Interviewer: The target is a KTSC domain-containing protein from Sutterella: MNRKPIHRGGILSAGYDPTRRWLDVEFDTHRVLRCENVGPEAASSFLRSASPFGYWKDEIEENYVVREISRAESEKERPIEKKGVDALKALFGE

The starting binder is a nanobody: QVQLVESGGRLVQTGGSLRLSCAASGDTSGLVYEGWFRQAPGKEREFVAAINVVLGETYYADSVAGRFTISRDNAKNTVALQMNSLKPEDTAIYYCAAVSQGSNGEFENYWGQGTQVTVSS

A model of the two together, with the target as the first chain:
Amino acid sequence: MNRKPIHRGGILSAGYDPTRRWLDVEFDTHRVLRCENVGPEAASSFLRSASPFGYWKDEIEENYVVREISRAESEKERPIEKKGVDALKALFGE
Amino acid sequence: QVQLVESGGRLVQTGGSLRLSCAASGDTSGLVYEGWFRQAPGKEREFVAAINVVLGETYYADSVAGRFTISRDNAKNTVALQMNSLKPEDTAIYYCAAVSQGSNGEFENYWGQGTQVTVSS
């Protein structure tokens, strides 16, 4: 999945896959953690937080299944990233 | 349930600019995508632009890329379409649309009633 740059509080980037409900967080230690079954509200709150590491510690790490994954695994393209607009239109029923 | 209300459609001249707005209300916590589609008379509805609500990533149809800009005000739950360098072929009813995900992971989509944009020569 594509990840958005953050570069704050020891977090380099994060990405979200709503189909799989995965939140991937890249830390400045080069670890990538995948948080499972994360809804869009929680993912949005994390990404908009003024303290993203604090939000992750308080709201994500303890409430969701978290596992370490390789960078290559996190960077595998999703259908929308690969097929672009055609995959997106299908979500709107088009 | 999500309700979408478009505004800003009007008559403009070729080369002009126009900003459309869409207000989302109801249960908006599950929103993942918002966007704009358009339908000209006698044509199928076509994709114009979308934004990922969570990540802010934007997507454009080739016919509008570089001329239109989609943006979102997360505090107001509004999405806007800034339309520059308008052409007669941009004449259509513009629909706001949204994709929401429930707690069970199912996607639902919602549509506004449309706002008319007319570009005169």

Where do they meet?

Designer: Partly at a hydrophobic helical surface of the target, where I80, V85, L88, L91 and F92 meet binder side chains including Y33, F37, F47, Y59, V99 and W111. The binder's loops also reach target Y16, P18 and R21, and the helix carrying P40, E41 and R48. Numbering is sequential along each chain rather than following an antibody scheme. All structures and binding changes here are computed, not measured.

Interviewer: True or false: the L55G variant, in CDR2, is predicted to bind less tightly than the starting design.

Designer: True, so the starting design stays. Binder L55 lightly touches target K4, L47 and the strand residues A14, G15 and Y16. Glycine keeps only faint contact with K4 and L47, and some contacts shift elsewhere. Losing the reach to the strand probably hurts, and glycine may also loosen the loop.

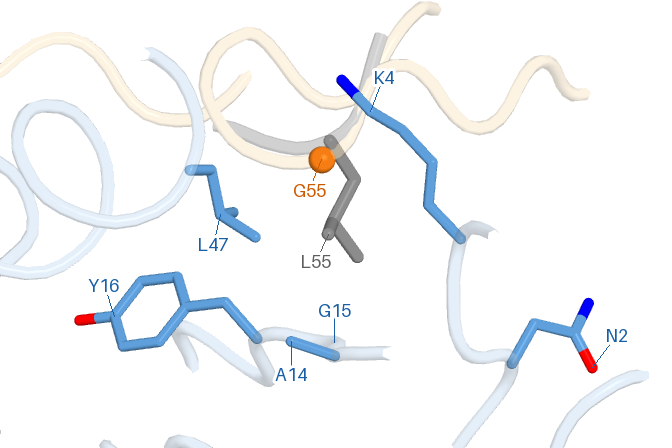
L55G beside target K4, A14, G15, Y16 and L47, with the old side chain gray, the new residue orange and target residues blue. These views use one predicted model apiece and draw its polar contacts as dashes; only those that persist from model to model count as bonds in the text.

Interviewer: Is the S29L variant, in CDR1, a stronger binder than the starting design?

Designer: Yes, it is predicted to be stronger, and it becomes the best design so far. Serine and leucine both rest against target E41, so the contacts alone don't explain the gain. Leucine may cover the nonpolar stem of that glutamate more fully.

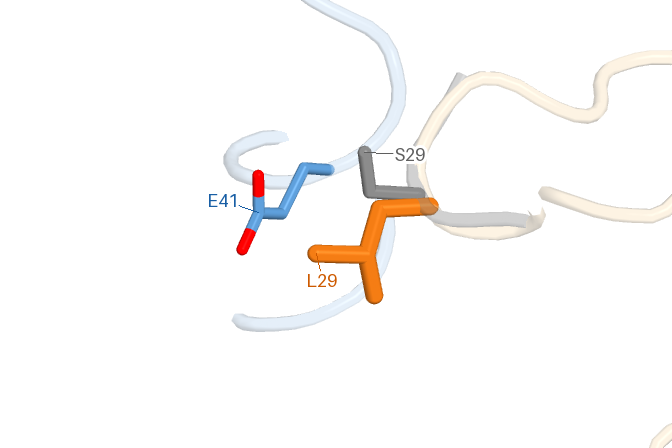
S29L beside target E41.

Interviewer: With L29 carried forward, would S103Y in CDR3 outcompete the best design so far?

Designer: No, it is expected to lose, so serine stays. Binder S103 only grazes target R21. Tyrosine grazes both R21 and E41, while binder L55 settles against target G15. The ring seems to add bulk without finding a firm partner, though the cause of the loss is unclear.

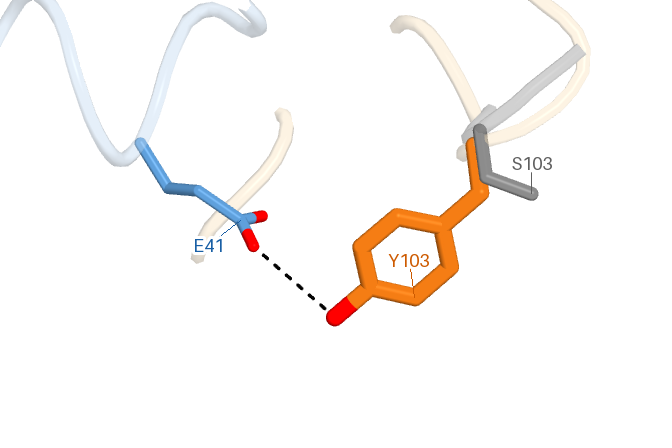
S103Y near target E41.

Interviewer: True or false: the L55M variant binds less tightly than the best design so far.

Designer: False; it is predicted to bind more tightly, and M55 is carried forward with L29. Where leucine only brushes the surface, methionine packs against target K4, G15 and Y16. Its longer, unbranched chain probably fits along the strand better. That also agrees with glycine, which has no side chain to offer and fares worse than leucine.

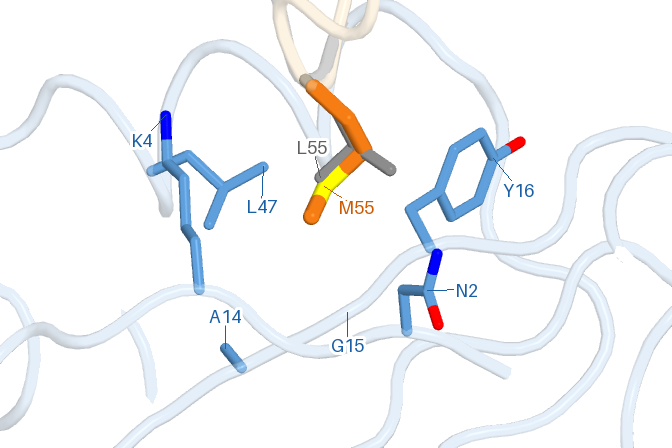
L55M beside target K4, A14, G15, Y16 and L47.

Interviewer: Is the A98W variant, in CDR3, a stronger binder than the best design so far?

Designer: No, the prediction is equivalent, and alanine stays. Either residue makes only glancing contact with target F92. The backbone of binder G30 gains a hydrogen bond to target E41, without evident benefit. Tryptophan's extra bulk apparently adds little to the interface.

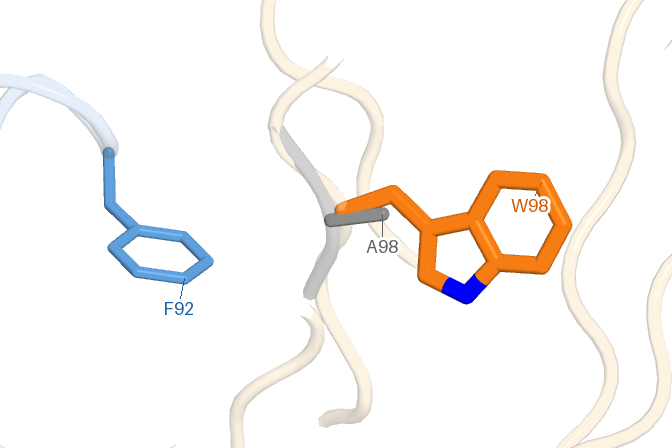
A98W near target F92.

Interviewer: Would N109S, also in CDR3, outcompete the best design so far?

Designer: Plausibly not; they are modelled as evenly matched, so asparagine stays. Binder N109 lies against target F92 and hydrogen-bonds to the backbone of L91. Serine keeps that packing and bonds to the backbone of F92 instead. Either small polar side chain seems able to engage this stretch of target backbone.

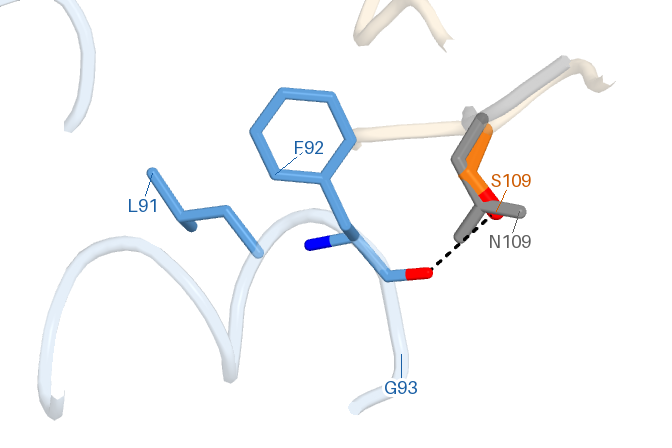
N109S beside target L91, F92 and G93.

Interviewer: True or false: the E57D variant, in CDR2, binds less tightly than the best design so far.

Designer: False; predicted binding is roughly equal, and glutamate stays. Binder E57 hydrogen-bonds to target N2 and forms a salt bridge with R78, but sits near the like charge of E81. The shorter aspartate exchanges all of that for a salt bridge with target K4. The trade appears to balance out.

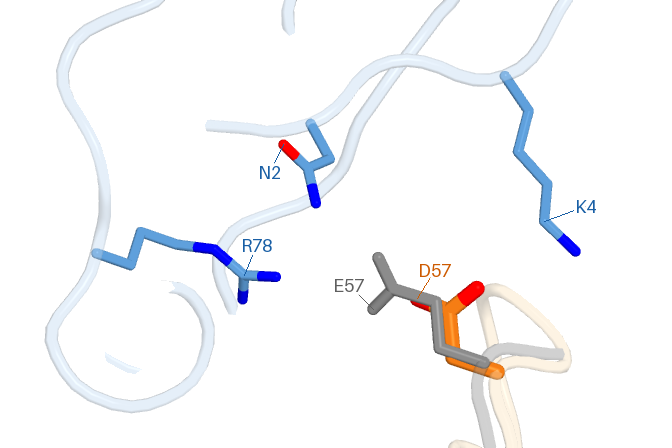
E57D with target N2, K4 and R78.

Interviewer: Is the E108A variant, in CDR3, a stronger binder than the best design so far?

Designer: No, it is computed to be equivalent and is not kept. Neither glutamate nor alanine makes lasting contact with the target, which is probably why removing the charge matters so little.

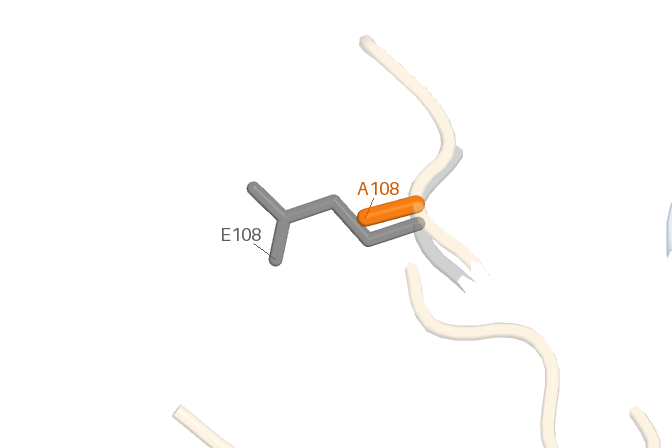
E108A, with no target residue close enough to be drawn.

Interviewer: Would Y59P, in CDR2, outcompete the best design so far?

Designer: Plausibly not; the prediction puts them level, and tyrosine stays. Binder Y59 packs against target I80 and L88, whereas proline only skims V85 and L88. Binder Y33 also loses target I80, binder A50 loses target L88, and binder E57 loses its salt bridge to target R78. The contacts don't explain why so much can go at no apparent cost.

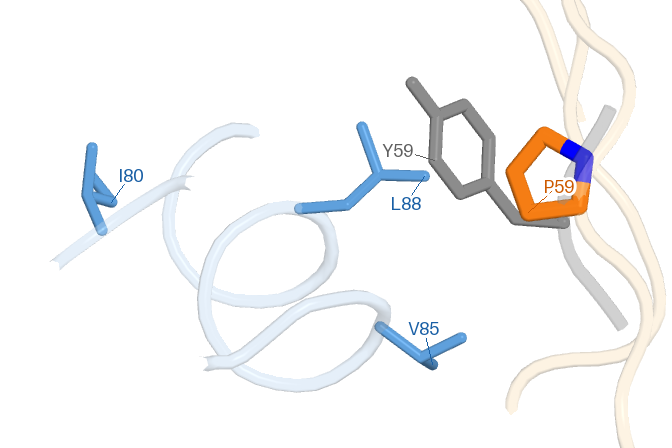
Y59P beside target I80, V85 and L88.

Interviewer: True or false: the G102D variant, in CDR3, binds less tightly than the best design so far.

Designer: False; modelled binding is about the same, so glycine stays. Both residues sit at the fringe of target R21. An aspartate could in principle pair with that arginine, but no salt bridge appears. Opposite charges need suitable geometry as well as proximity.

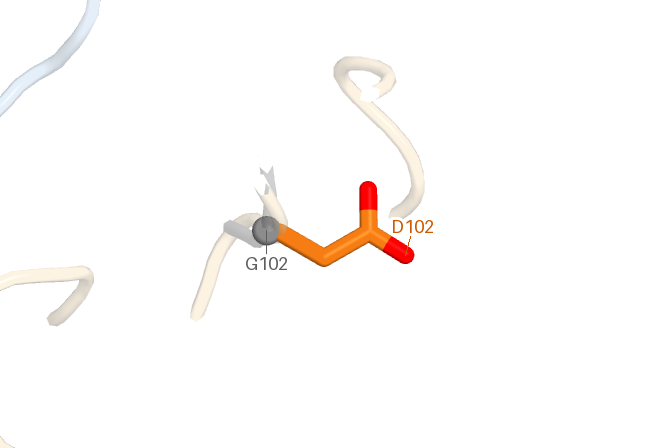
G102D, with no target residue near enough to be shown.

Interviewer: Is the F107E variant, in CDR3, a stronger binder than the best design so far?

Designer: No, it is predicted to be weaker and is dropped. Binder F107 rests on target P18, T19 and L91, while glutamate scarcely reaches P18 and L91. Among other shifts, binder N74 loses its hydrogen bond to target R48, and binder Q101 its packing against target R21. A charged group is probably a poor replacement for a ring spanning this largely nonpolar patch.

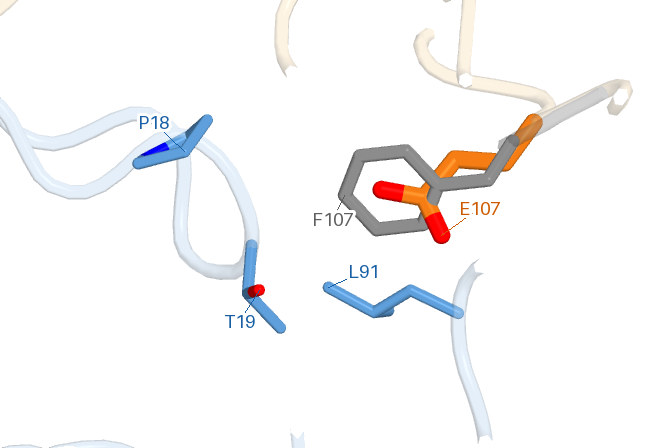
F107E beside target P18, T19 and L91.

Interviewer: Would V54Y, in CDR2, outcompete the best design so far?

Designer: No, it is expected to lose by a wide margin, so valine stays. Binder V54 nestles against target Y16, P40 and A43. Tyrosine lies against P40 and S44 instead and hydrogen-bonds to the P40 backbone. Meanwhile binder L29 loses target E41, binder Y33 trades target I80 for P18, and the backbone of binder V53 loses its bond to target R48. The ring is probably too large for the space and displaces its neighbours.

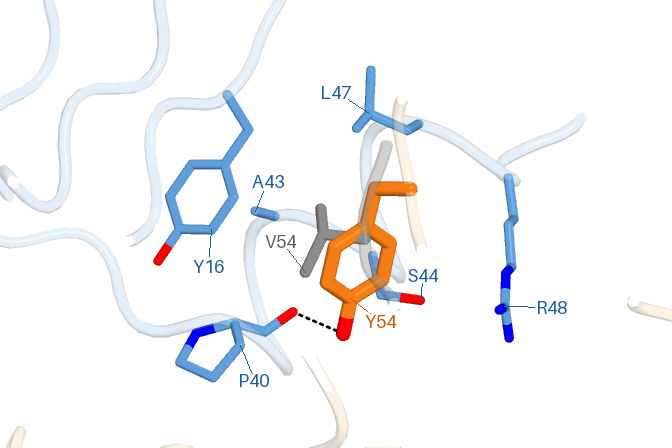
V54Y among target Y16, P40, A43, S44, L47 and R48.

Interviewer: True or false: the A98L variant binds less tightly than the best design so far.

Designer: False; computed binding is roughly equal, and alanine again stays. Leucine only brushes target F92, just as alanine and tryptophan do. Side chain size seems to matter little at this CDR3 position.

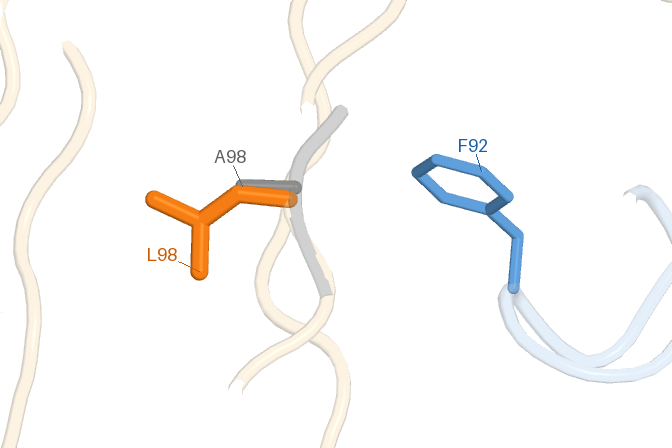
A98L near target F92.

Interviewer: Is the N109F variant a stronger binder than the best design so far?

Designer: No, the prediction is weaker binding, so it is set aside. Phenylalanine packs against target L91 and F92 but cannot make asparagine's hydrogen bond to the backbone. Binder V99 also loses target L91, and binder Y33 and Y59 lose target I80. Since serine keeps a backbone bond and holds level, the missing bond, the added bulk or both may be responsible.

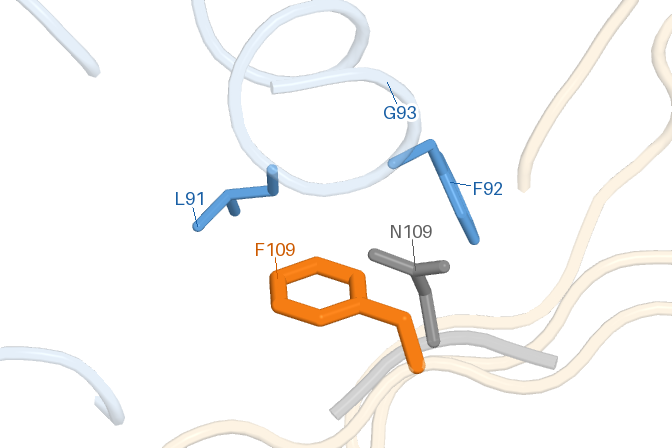
N109F beside target L91, F92 and G93.

Interviewer: Would F107W outcompete the best design so far?

Designer: Plausibly not; they are predicted to be evenly matched, and phenylalanine stays. Tryptophan gives up target T19 but still lies firmly against P18 and L91. Taken with the glutamate variant, this suggests that what matters is a broad nonpolar face between those target residues.

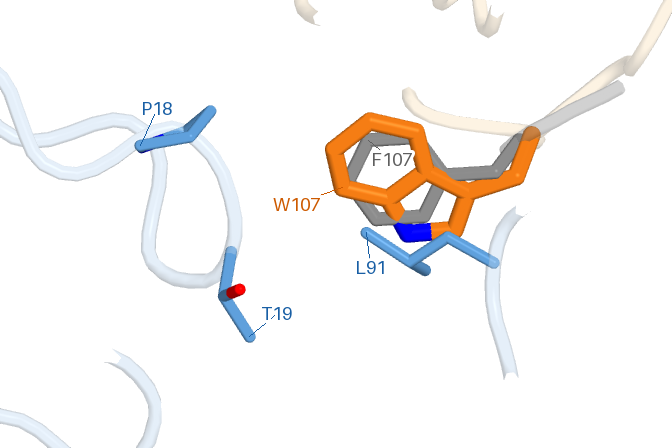
F107W beside target P18, T19 and L91.

Interviewer: True or false: the G105R variant, in CDR3, binds less tightly than the best design so far.

Designer: False; binding is expected to be similar, and glycine stays. Binder G105 hardly touches target R21. Arginine packs against it and hydrogen-bonds to target N37, but also brings its positive charge close to that of R21. The repulsion may cancel the new contacts.

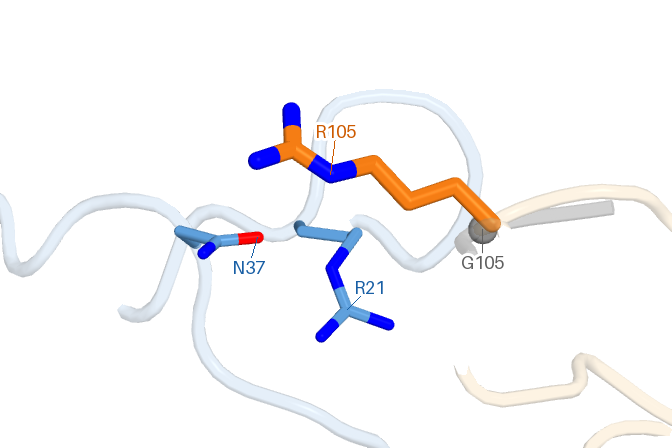
G105R with target R21 and N37.

Interviewer: Is the A50N variant, in CDR2, a stronger binder than the best design so far?

Designer: No, it is modelled as weaker, so alanine stays. Both residues contact target L88, and asparagine adds a hydrogen bond to the backbone of target G84. However, binder Y33 loses target I80 and F92, while binder F37 trades target E94 for L88. A larger, polar group probably disturbs the surrounding hydrophobic packing by more than its bond repays.

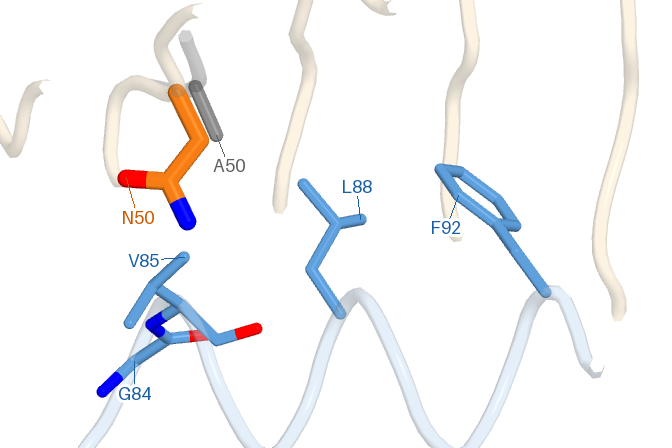
A50N beside target G84, V85, L88 and F92.

Interviewer: Which design comes out best overall?

Designer: S29L/L55M, which is predicted to bind far better than the start and has a confidently modelled interface. Its sequence is: QVQLVESGGRLVQTGGSLRLSCAASGDTLGLVYEGWFRQAPGKEREFVAAINVVMGETYYADSVAGRFTISRDNAKNTVALQMNSLKPEDTAIYYCAAVSQGSNGEFENYWGQGTQVTVSS

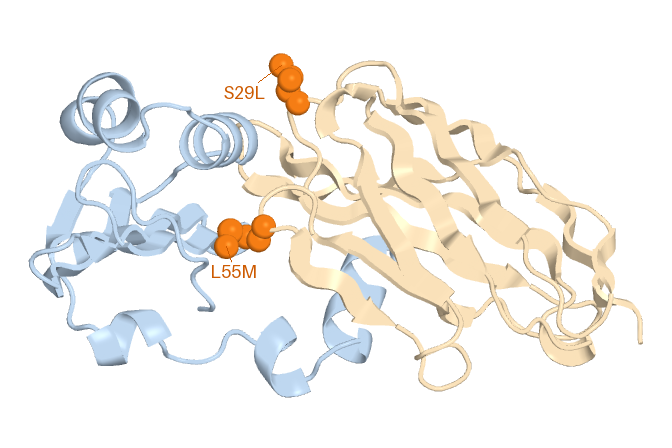
The whole final complex, with the target pale blue, the binder pale orange and the S29L/L55M side chains as orange spheres.

Interviewer: What does this target want from a binder?

Designer: The predictions favor hydrophobic cover for the target's helical surface around L88, L91 and F92, supplied by binder Y33, F37, F47, A50, A97, V99 and W111. They favor an aromatic ring at binder position 107, spanning target P18 and L91. The gains come from leucine at 29, against target E41, and methionine at 55, along target K4, G15 and Y16. Polar contacts complete the site, with binder R45 meeting target E94, binder N74 meeting target R48 and binder Q101 meeting target R21, though no substitution tests those binder positions.

Elsewhere on the binder, they favor compact side chains: valine at 54, alanine at 50, and a small hydrogen-bonding residue at 109. Positions 57, 59, 98, 102, 105 and 108 tolerate the substitutions tried without benefiting. The predictions argue most strongly against tyrosine at 54, and also against tyrosine at 103, phenylalanine at 109, glycine at 55, glutamate at 107 and asparagine at 50. At both 50 and 54, they favor a snug nonpolar fit over an extra hydrogen bond.